# Side-chain replacements in an antibody Fv directed at YicR

The target was the MPN domain of the UPF0758 protein YicR from Escherichia coli O9:H4.

Target sequence: PLLSPEMTREFLQSQLTGEEREIFMVIFLDSQHRVITHSRLFSGTLNHVEVHPREIIREAIKINASALILAHNHPSGCAEPSKADKLITERIIKSCQFMDLRVLDHIVIGRGEYVSFAERGWI

Starting Fv, numbered sequentially along each chain: VH: EVQLVQSGAEVKKPGSSVKVSCKASGGNFSNAYISWVRQAPGQGLEWMGAIRSIYGLINYAQKFQGRVTITADESTSTAYMELSSLRSEDTAVYYCARSVGRSGNLAYWGQGTLVTVSS VL: NFMLTQPHSVSESPGKTVTISCTRSSGEINEKLLQWYQQRPGSAPTTVIYEGKKRASGVPDRFSGSIDSSSNSASLTISGLKTEDEADYYCQSFDLDELSLIFGGGTKLTVL

Here is the predicted structure of the unmutated complex.
Amino acid sequence: PLLSPEMTREFLQSQLTGEEREIFMVIFLDSQHRVITHSRLFSGTLNHVEVHPREIIREAIKINASALILAHNHPSGCAEPSKADKLITERIIKSCQFMDLRVLDHIVIGRGEYVSFAERGWI
Amino acid sequence: EVQLVQSGAEVKKPGSSVKVSCKASGGNFSNAYISWVRQAPGQGLEWMGAIRSIYGLINYAQKFQGRVTITADESTSTAYMELSSLRSEDTAVYYCARSVGRSGNLAYWGQGTLVTVSS
Amino acid sequence: NFMLTQPHSVSESPGKTVTISCTRSSGEINEKLLQWYQQRPGSAPTTVIYEGKKRASGVPDRFSGSIDSSSNSASLTISGLKTEDEADYYCQSFDLDELSLIFGGGTKLTVL
Repeated sequence: PLLSPEMTREFLQSQLTGEEREIFMVIFLDSQHRVITHSRLFSGTLNHVEVHPREIIREAIKINASALILAHNHPSGCAEPSKADKLITERIIKSCQFMDLRVLDHIVIGRGEYVSFAERGWI
Repeated sequence: EVQLVQSGAEVKKPGSSVKVSCKASGGNFSNAYISWVRQAPGQGLEWMGAIRSIYGLINYAQKFQGRVTITADESTSTAYMELSSLRSEDTAVYYCARSVGRSGNLAYWGQGTLVTVSS
Repeated sequence: NFMLTQPHSVSESPGKTVTISCTRSSGEINEKLLQWYQQRPGSAPTTVIYEGKKRASGVPDRFSGSIDSSSNSASLTISGLKTEDEADYYCQSFDLDELSLIFGGGTKLTVL
């Protein structure tokens, strides 16, 4: 199924708003950007989640995904990405480029707010 | 079809550097994932690093970090590998190879360049 | 990085079957990232198996690949051995943490 940007944000808000811990989630897409599946790949503490690009890539290869949407929440409620969020996003993008995987966006979910890396021009 | 043609054999002294070229024809050079692999006499294959020039992506094996430099010239469709501070154990055949797909399959290989390091 | 361990040499008679193993030291072996190469003396390697089981173009069906998750290993099986199969064989995989290619140590196949 194909998701619009608005449907994607609403889905992610439904999945991540109110979570006690930082959860890092990936939506896996095919070459026509239809959703294959989504997964909560990493779970952390109130203000930190350890993200491993290899696990994202392993799953993408397993299910033959061509594109990804990244997401995580900030339990604090503030959706502004940290420096660490930007660095891990860059690392994920570079790893995906080696594997012909396209990162379409990274969406950070807060309380009643969100930030899209794509809307910011960072992707 | 895809072909990789490498520069000729070289004899070098310890402490010097060598730069091997790999000219590609066929396929999309800038999007190609070009690896460098060496093989010492009687020994196995050893991956040195790779470049995918469309994204400016270069990655080196940890063993060679600091001594190897991999570059590409898109206008001539040529990749280069430079190995510095040469030692006798760097005597080897150096191959360039192009991967196909996402598996790391090195489907196309150059003919190899023998680099001999001796005093 | 992980290591890929192969036997140093194997030998078998023409017409028989040989199996060459490739064991991964840490982390799960991943068939979609696993290749086998044949290298004859004086030549560059050529792919015989990619993605664990898929034969490269022109490779006879007597060459096959398999994965054994319980031993964390891959195998290259060559049936109906011919003298032209005498070569060095390397397994290779992709290290997703380091974004690097890892080769096994190689196996010299002798056809007696």

All structures and effects on binding described here came from a structure prediction model and are plausible estimates rather than measurements.

## 1. VL D97->Y

The predicted effect of VL D97->Y was strongly negative relative to the starting Fv, the initial reference. This CDR-L3 aspartate had formed a salt bridge with target R54, which a neutral tyrosine cannot replace. The variant could not be placed reliably on the target, so lost charge pairing remained an inferred cause.

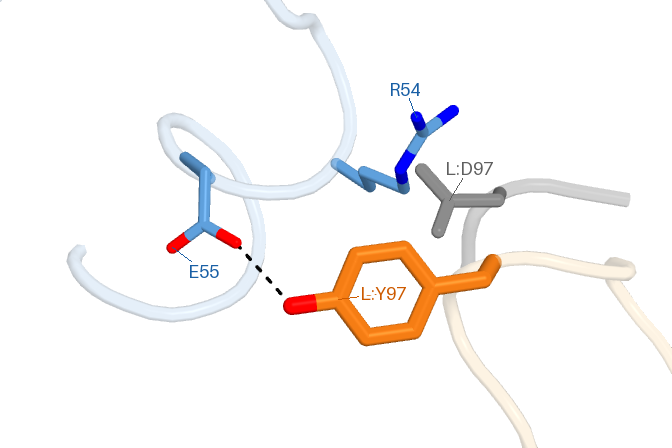
VL D97->Y beside target R54 and E55, with the old side chain gray, the new one orange and target residues blue. Dashes in these pictures mark polar contacts in a single prediction; the discussion ignores those that don't recur across predictions.

## 2. VH Y33->F + VL L33->Y

VH Y33->F + VL L33->Y was predicted to be damaging. In the reference, the CDR-H1 tyrosine rested on target F98 and the CDR-L1 leucine on target I61. No dependable pose emerged, and the removal of a hydroxyl at one site could not be separated from added bulk at the other.

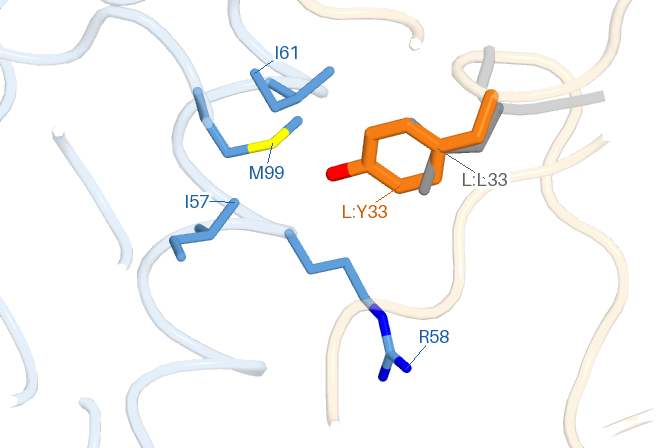
VL L33->Y with target I57, R58, I61 and M99.

## 3. VH R52->Y + VL K32->Y

For VH R52->Y + VL K32->Y, the predicted effect was strongly negative. VH R52 in CDR-H2 had hydrogen-bonded to the backbone of target Q97 and paired with target D100, while VL K32 in CDR-L1 lay against target I61. Either loss might have contributed, but the variant's binding mode was uncertain.

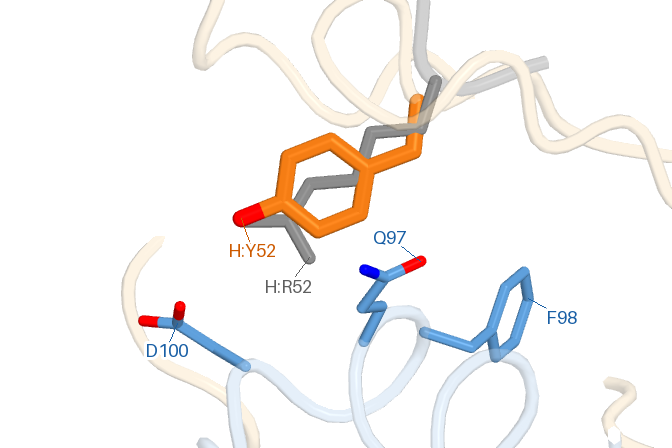
VH R52->Y near target Q97, F98 and D100.

## 4. VL L96->W

VL L96->W was predicted to be severely damaging. The CDR-L3 leucine had nestled among R54, I57, R58 and M99 on the target's helices. An indole may have been too large for this space, although no trustworthy pose was available to confirm it.

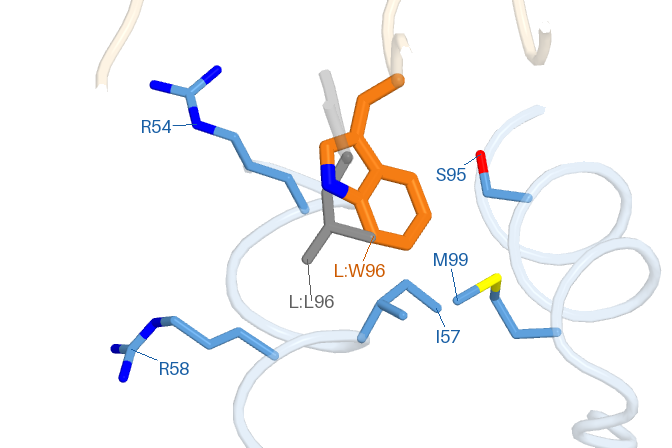
VL L96->W among target R54, I57, R58, S95 and M99.

## 5. VH R102->W

The replacement VH R102->W had a strongly negative predicted effect. The CDR-H3 arginine had touched target M99 and hydrogen-bonded to the backbone of target A65. The new complex was poorly defined; presumably a rigid ring could not reproduce arginine's flexible reach and polar tip.

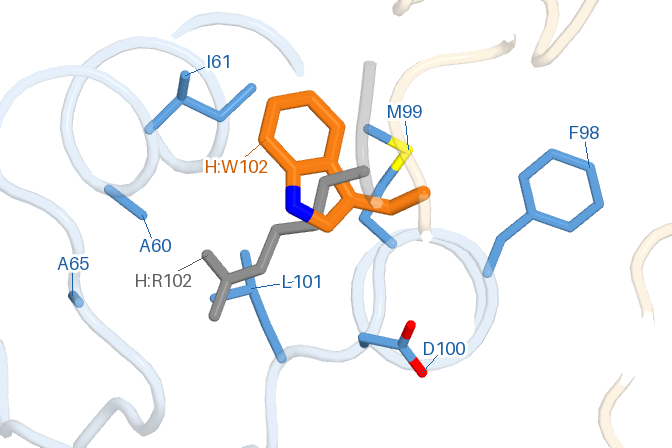
VH R102->W with nearby target residues, including A65, M99, D100 and L101.

## 6. VL L96->M

VL L96->M was predicted to be highly damaging. Methionine kept the position hydrophobic, yet gave no reliable pose. This suggested that leucine's branched shape mattered to its fit beside target I57 and M99.

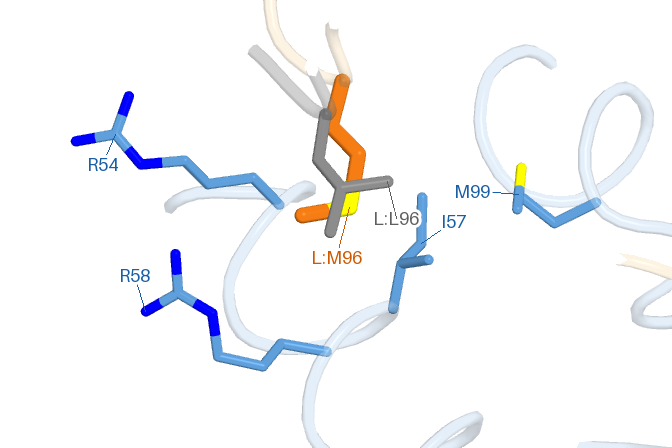
VL L96->M among target R54, I57, R58 and M99.

## 7. VH Y55->L + VL L96->K

The predicted effect of VH Y55->L + VL L96->K was strongly negative. The design removed a CDR-H2 ring that had lain on target Q97 and put a positive charge at a position facing target R54 and R58. Repulsion was plausible, but with two replacements and an uncertain pose, neither could be singled out.

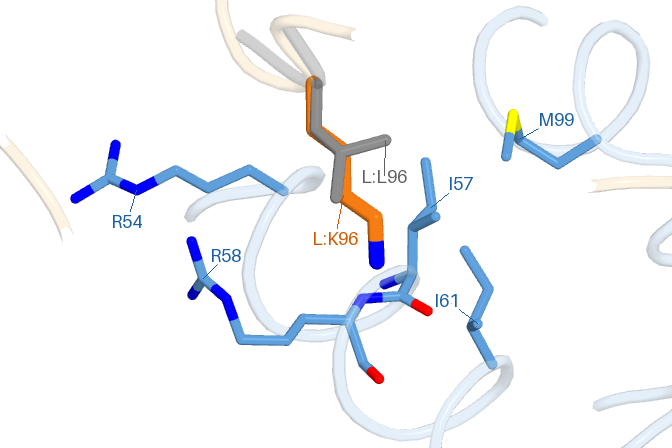
VL L96->K, laid onto the reference pose, with target R54, I57, R58, I61 and M99.

## 8. VH N31->R

VH N31->R was predicted to be advantageous, and this design became the reference. The CDR-H1 asparagine had made no lasting contact, whereas the longer, positively charged arginine formed a salt bridge with D100 in a target loop, the likely source of the gain. VH R102 also moved its hydrogen bond from the backbone of target A65 to that of D100 and met target L101.

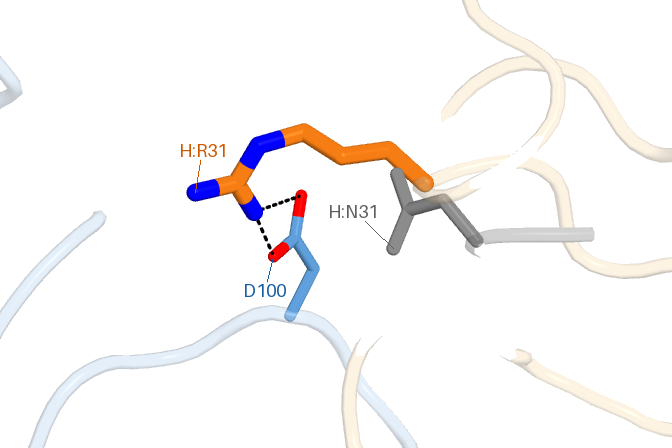
VH N31->R beside target D100.

## 9. VL F94->V

VL F94->V had a strongly positive predicted effect and was carried forward with VH R31. The CDR-L3 phenylalanine had contacted target M99; valine touched target F98 instead. VH R102 gained packing and a hydrogen bond with target S66, while VH N59 left target F98. The smaller side chain may have let the surrounding loops settle more favorably.

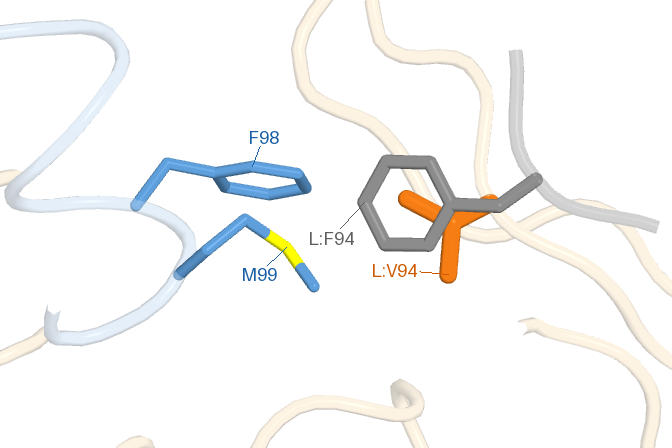
VL F94->V with target F98 and M99.

## 10. VH R102->H

Against this new reference, VH R102->H was predicted to be damaging. Histidine retained the hydrogen bonds to target S66 and the backbone of target M99 and D100, but no longer packed against S66 or M99. VH R31 also came near the target's own R102, a like charge. Arginine's long side chain therefore seemed to contribute more than hydrogen bonds.

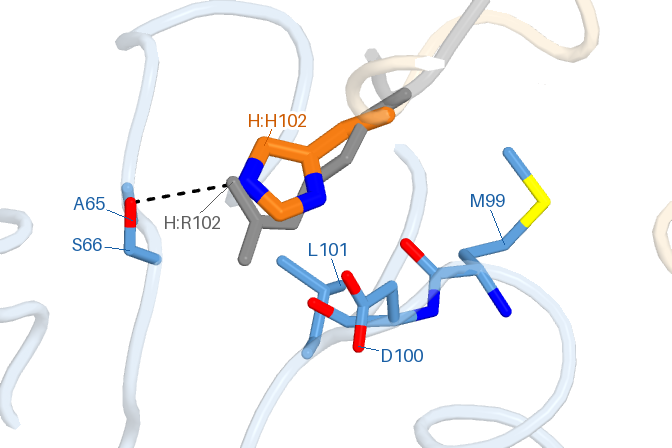
VH R102->H with target A65, S66, M99, D100 and L101.

## 11. VL L99->V

For VL L99->V, the predicted effect was strongly negative. The CDR-L3 leucine had spanned target S95 and F98, but valine reached only F98. Being one carbon shorter, it probably covered this helix less well, and a regained bond from VH R102 to the backbone of target A65 did not compensate.

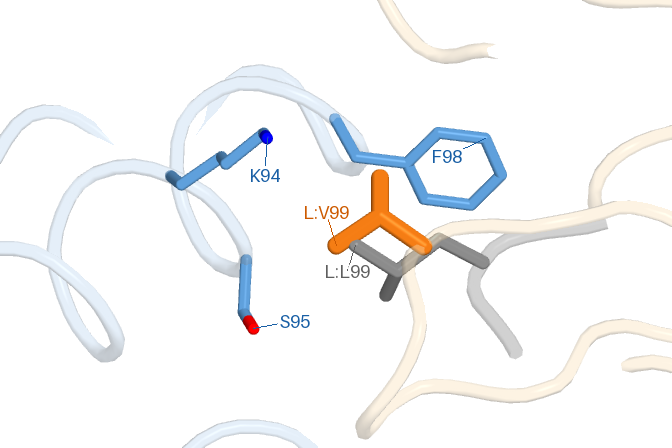
VL L99->V beside target K94, S95 and F98.

## 12. VH R52->A

VH R52->A was predicted to be damaging. Arginine had hydrogen-bonded to the backbone of target Q97 and F98 and leaned on target D100; alanine made no persistent contact. Among other shifts, VH Y33 took up a bond to the Q97 backbone and VH R102 lost its bond to target S66. Neighboring residues apparently replaced the arginine's role only in part.

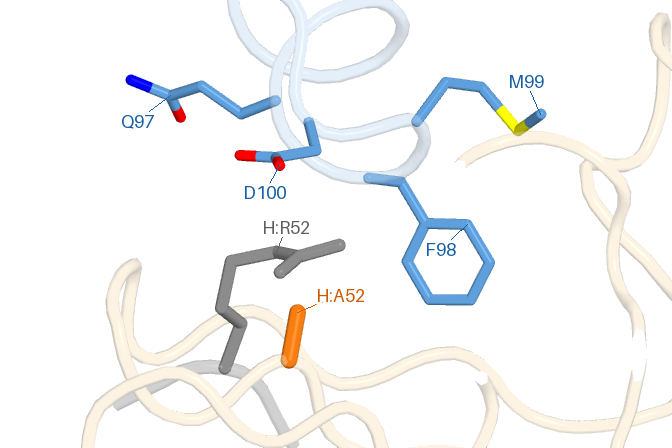
VH R52->A with target Q97, F98, M99 and D100.

## 13. VH S103->L

The predicted effect of VH S103->L was negative. The CDR-H3 serine had only grazed target M99, whereas leucine packed against target F98 and formed a main-chain hydrogen bond with it. However, VH R52 lost its own bond to that backbone, and the salt bridge with target D100 passed from VH R31 to VH R52. The new contacts may have displaced better ones.

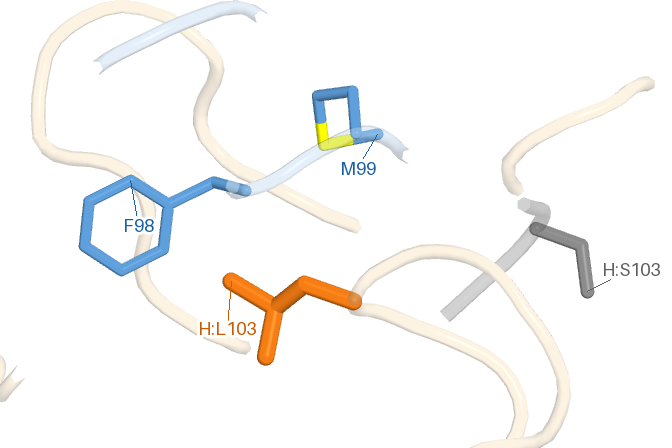
VH S103->L near target F98 and M99, with the old binder laid onto the new pose.

## 14. VH Y33->L + VH G104->Q

VH Y33->L + VH G104->Q was predicted to be advantageous, and both replacements entered the reference. Leucine preserved the contact with target F98. In CDR-H3, where glycine had scarcely reached target M99, glutamine packed against it and hydrogen-bonded to the F98 backbone. Elsewhere, VH N59 bonded to target K94, VL L101 replaced VL V94 against F98, and VH R102 traded its bond with target S66 for one to the A65 backbone. The glutamine contacts offered a plausible explanation, but neither replacement was tested alone.

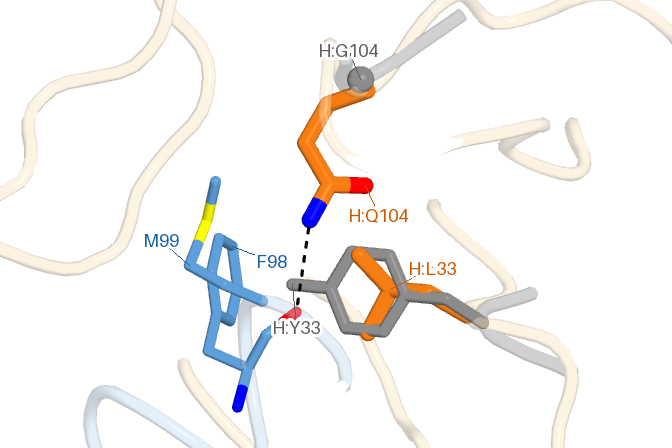
VH Y33->L + VH G104->Q with target F98 and M99.

## 15. VL L96->D

VL L96->D had a negative predicted effect. Aspartate still touched target R54 and I57 but lost leucine's contact with target M99. VL V94 picked up that contact and VL E28 paired with target R58, yet these gains apparently did not offset the loss of leucine's nonpolar surface.

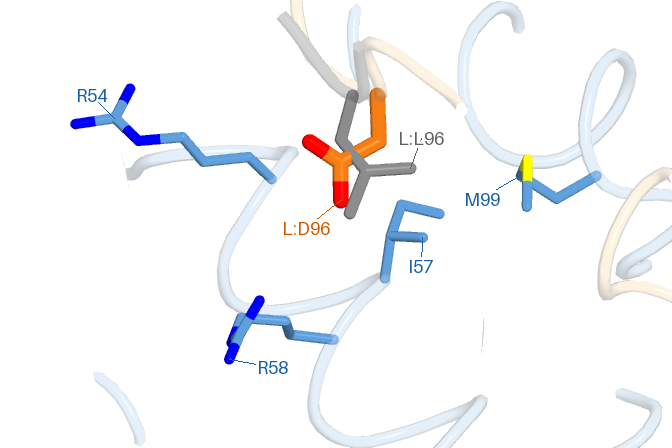
VL L96->D among target R54, I57, R58 and M99.

## 16. VH G56->D + VL N30->I

VH G56->D + VL N30->I was predicted to be tolerated, with no clear change, and the reference was kept. Neither residue at VH 56 in CDR-H2 engaged the target consistently. In CDR-L1, isoleucine rested on target R58, which asparagine had merely brushed. Losses elsewhere, including a hydrogen bond from VH Y55 to target D100, may have cancelled any benefit.

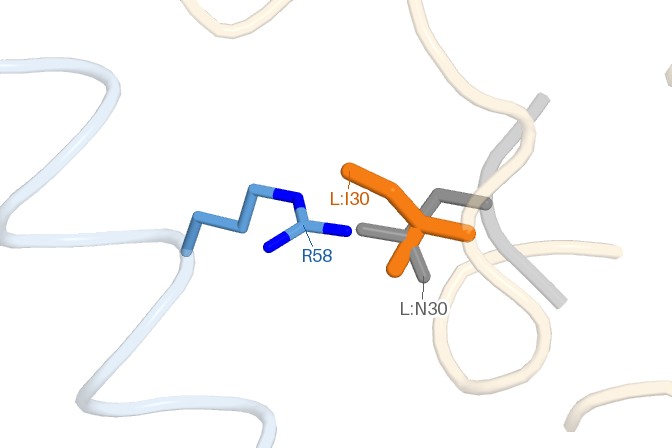
VL N30->I beside target R58.

## The final design and the preferences of the target

Design 14 was the best overall, with a strongly positive predicted effect relative to the start. It carried VH N31->R + VH Y33->L + VH G104->Q + VL F94->V.

Final sequence: VH: EVQLVQSGAEVKKPGSSVKVSCKASGGNFSRALISWVRQAPGQGLEWMGAIRSIYGLINYAQKFQGRVTITADESTSTAYMELSSLRSEDTAVYYCARSVGRSQNLAYWGQGTLVTVSS VL: NFMLTQPHSVSESPGKTVTISCTRSSGEINEKLLQWYQQRPGSAPTTVIYEGKKRASGVPDRFSGSIDSSSNSASLTISGLKTEDEADYYCQSVDLDELSLIFGGGTKLTVL

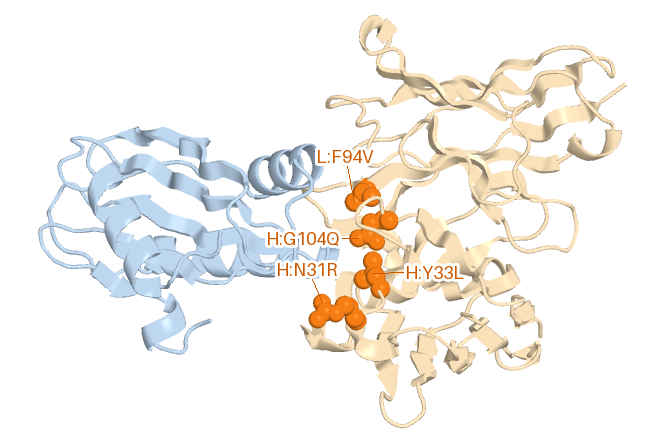
The final complex, with the target pale blue, the binder pale orange and side chains that differ from the start as orange spheres.

The predictions favored closely fitted aliphatic side chains on the target's helices: VL L96 against target R54, I57 and M99, VL L99 against target K94, S95 and F98, and valine rather than phenylalanine at nearby VL 94. VH L33 and VH Q104, favored as a pair, also met target F98 and M99.

Around this patch, they favored complementary charges and long hydrogen-bond donors. VL D97 paired with target R54 and VH R31 with target D100, while VH R52 and VH R102 bonded to the target backbone from Q97 to D100.

The predictions argued against exchanging VL L96 for a bulkier, unbranched or charged residue, shortening VL L99 or VH R52, and placing aromatic rings at VL 97 or VH 102. They also disfavored leucine at VH 103, where new contacts came with the loss of existing ones.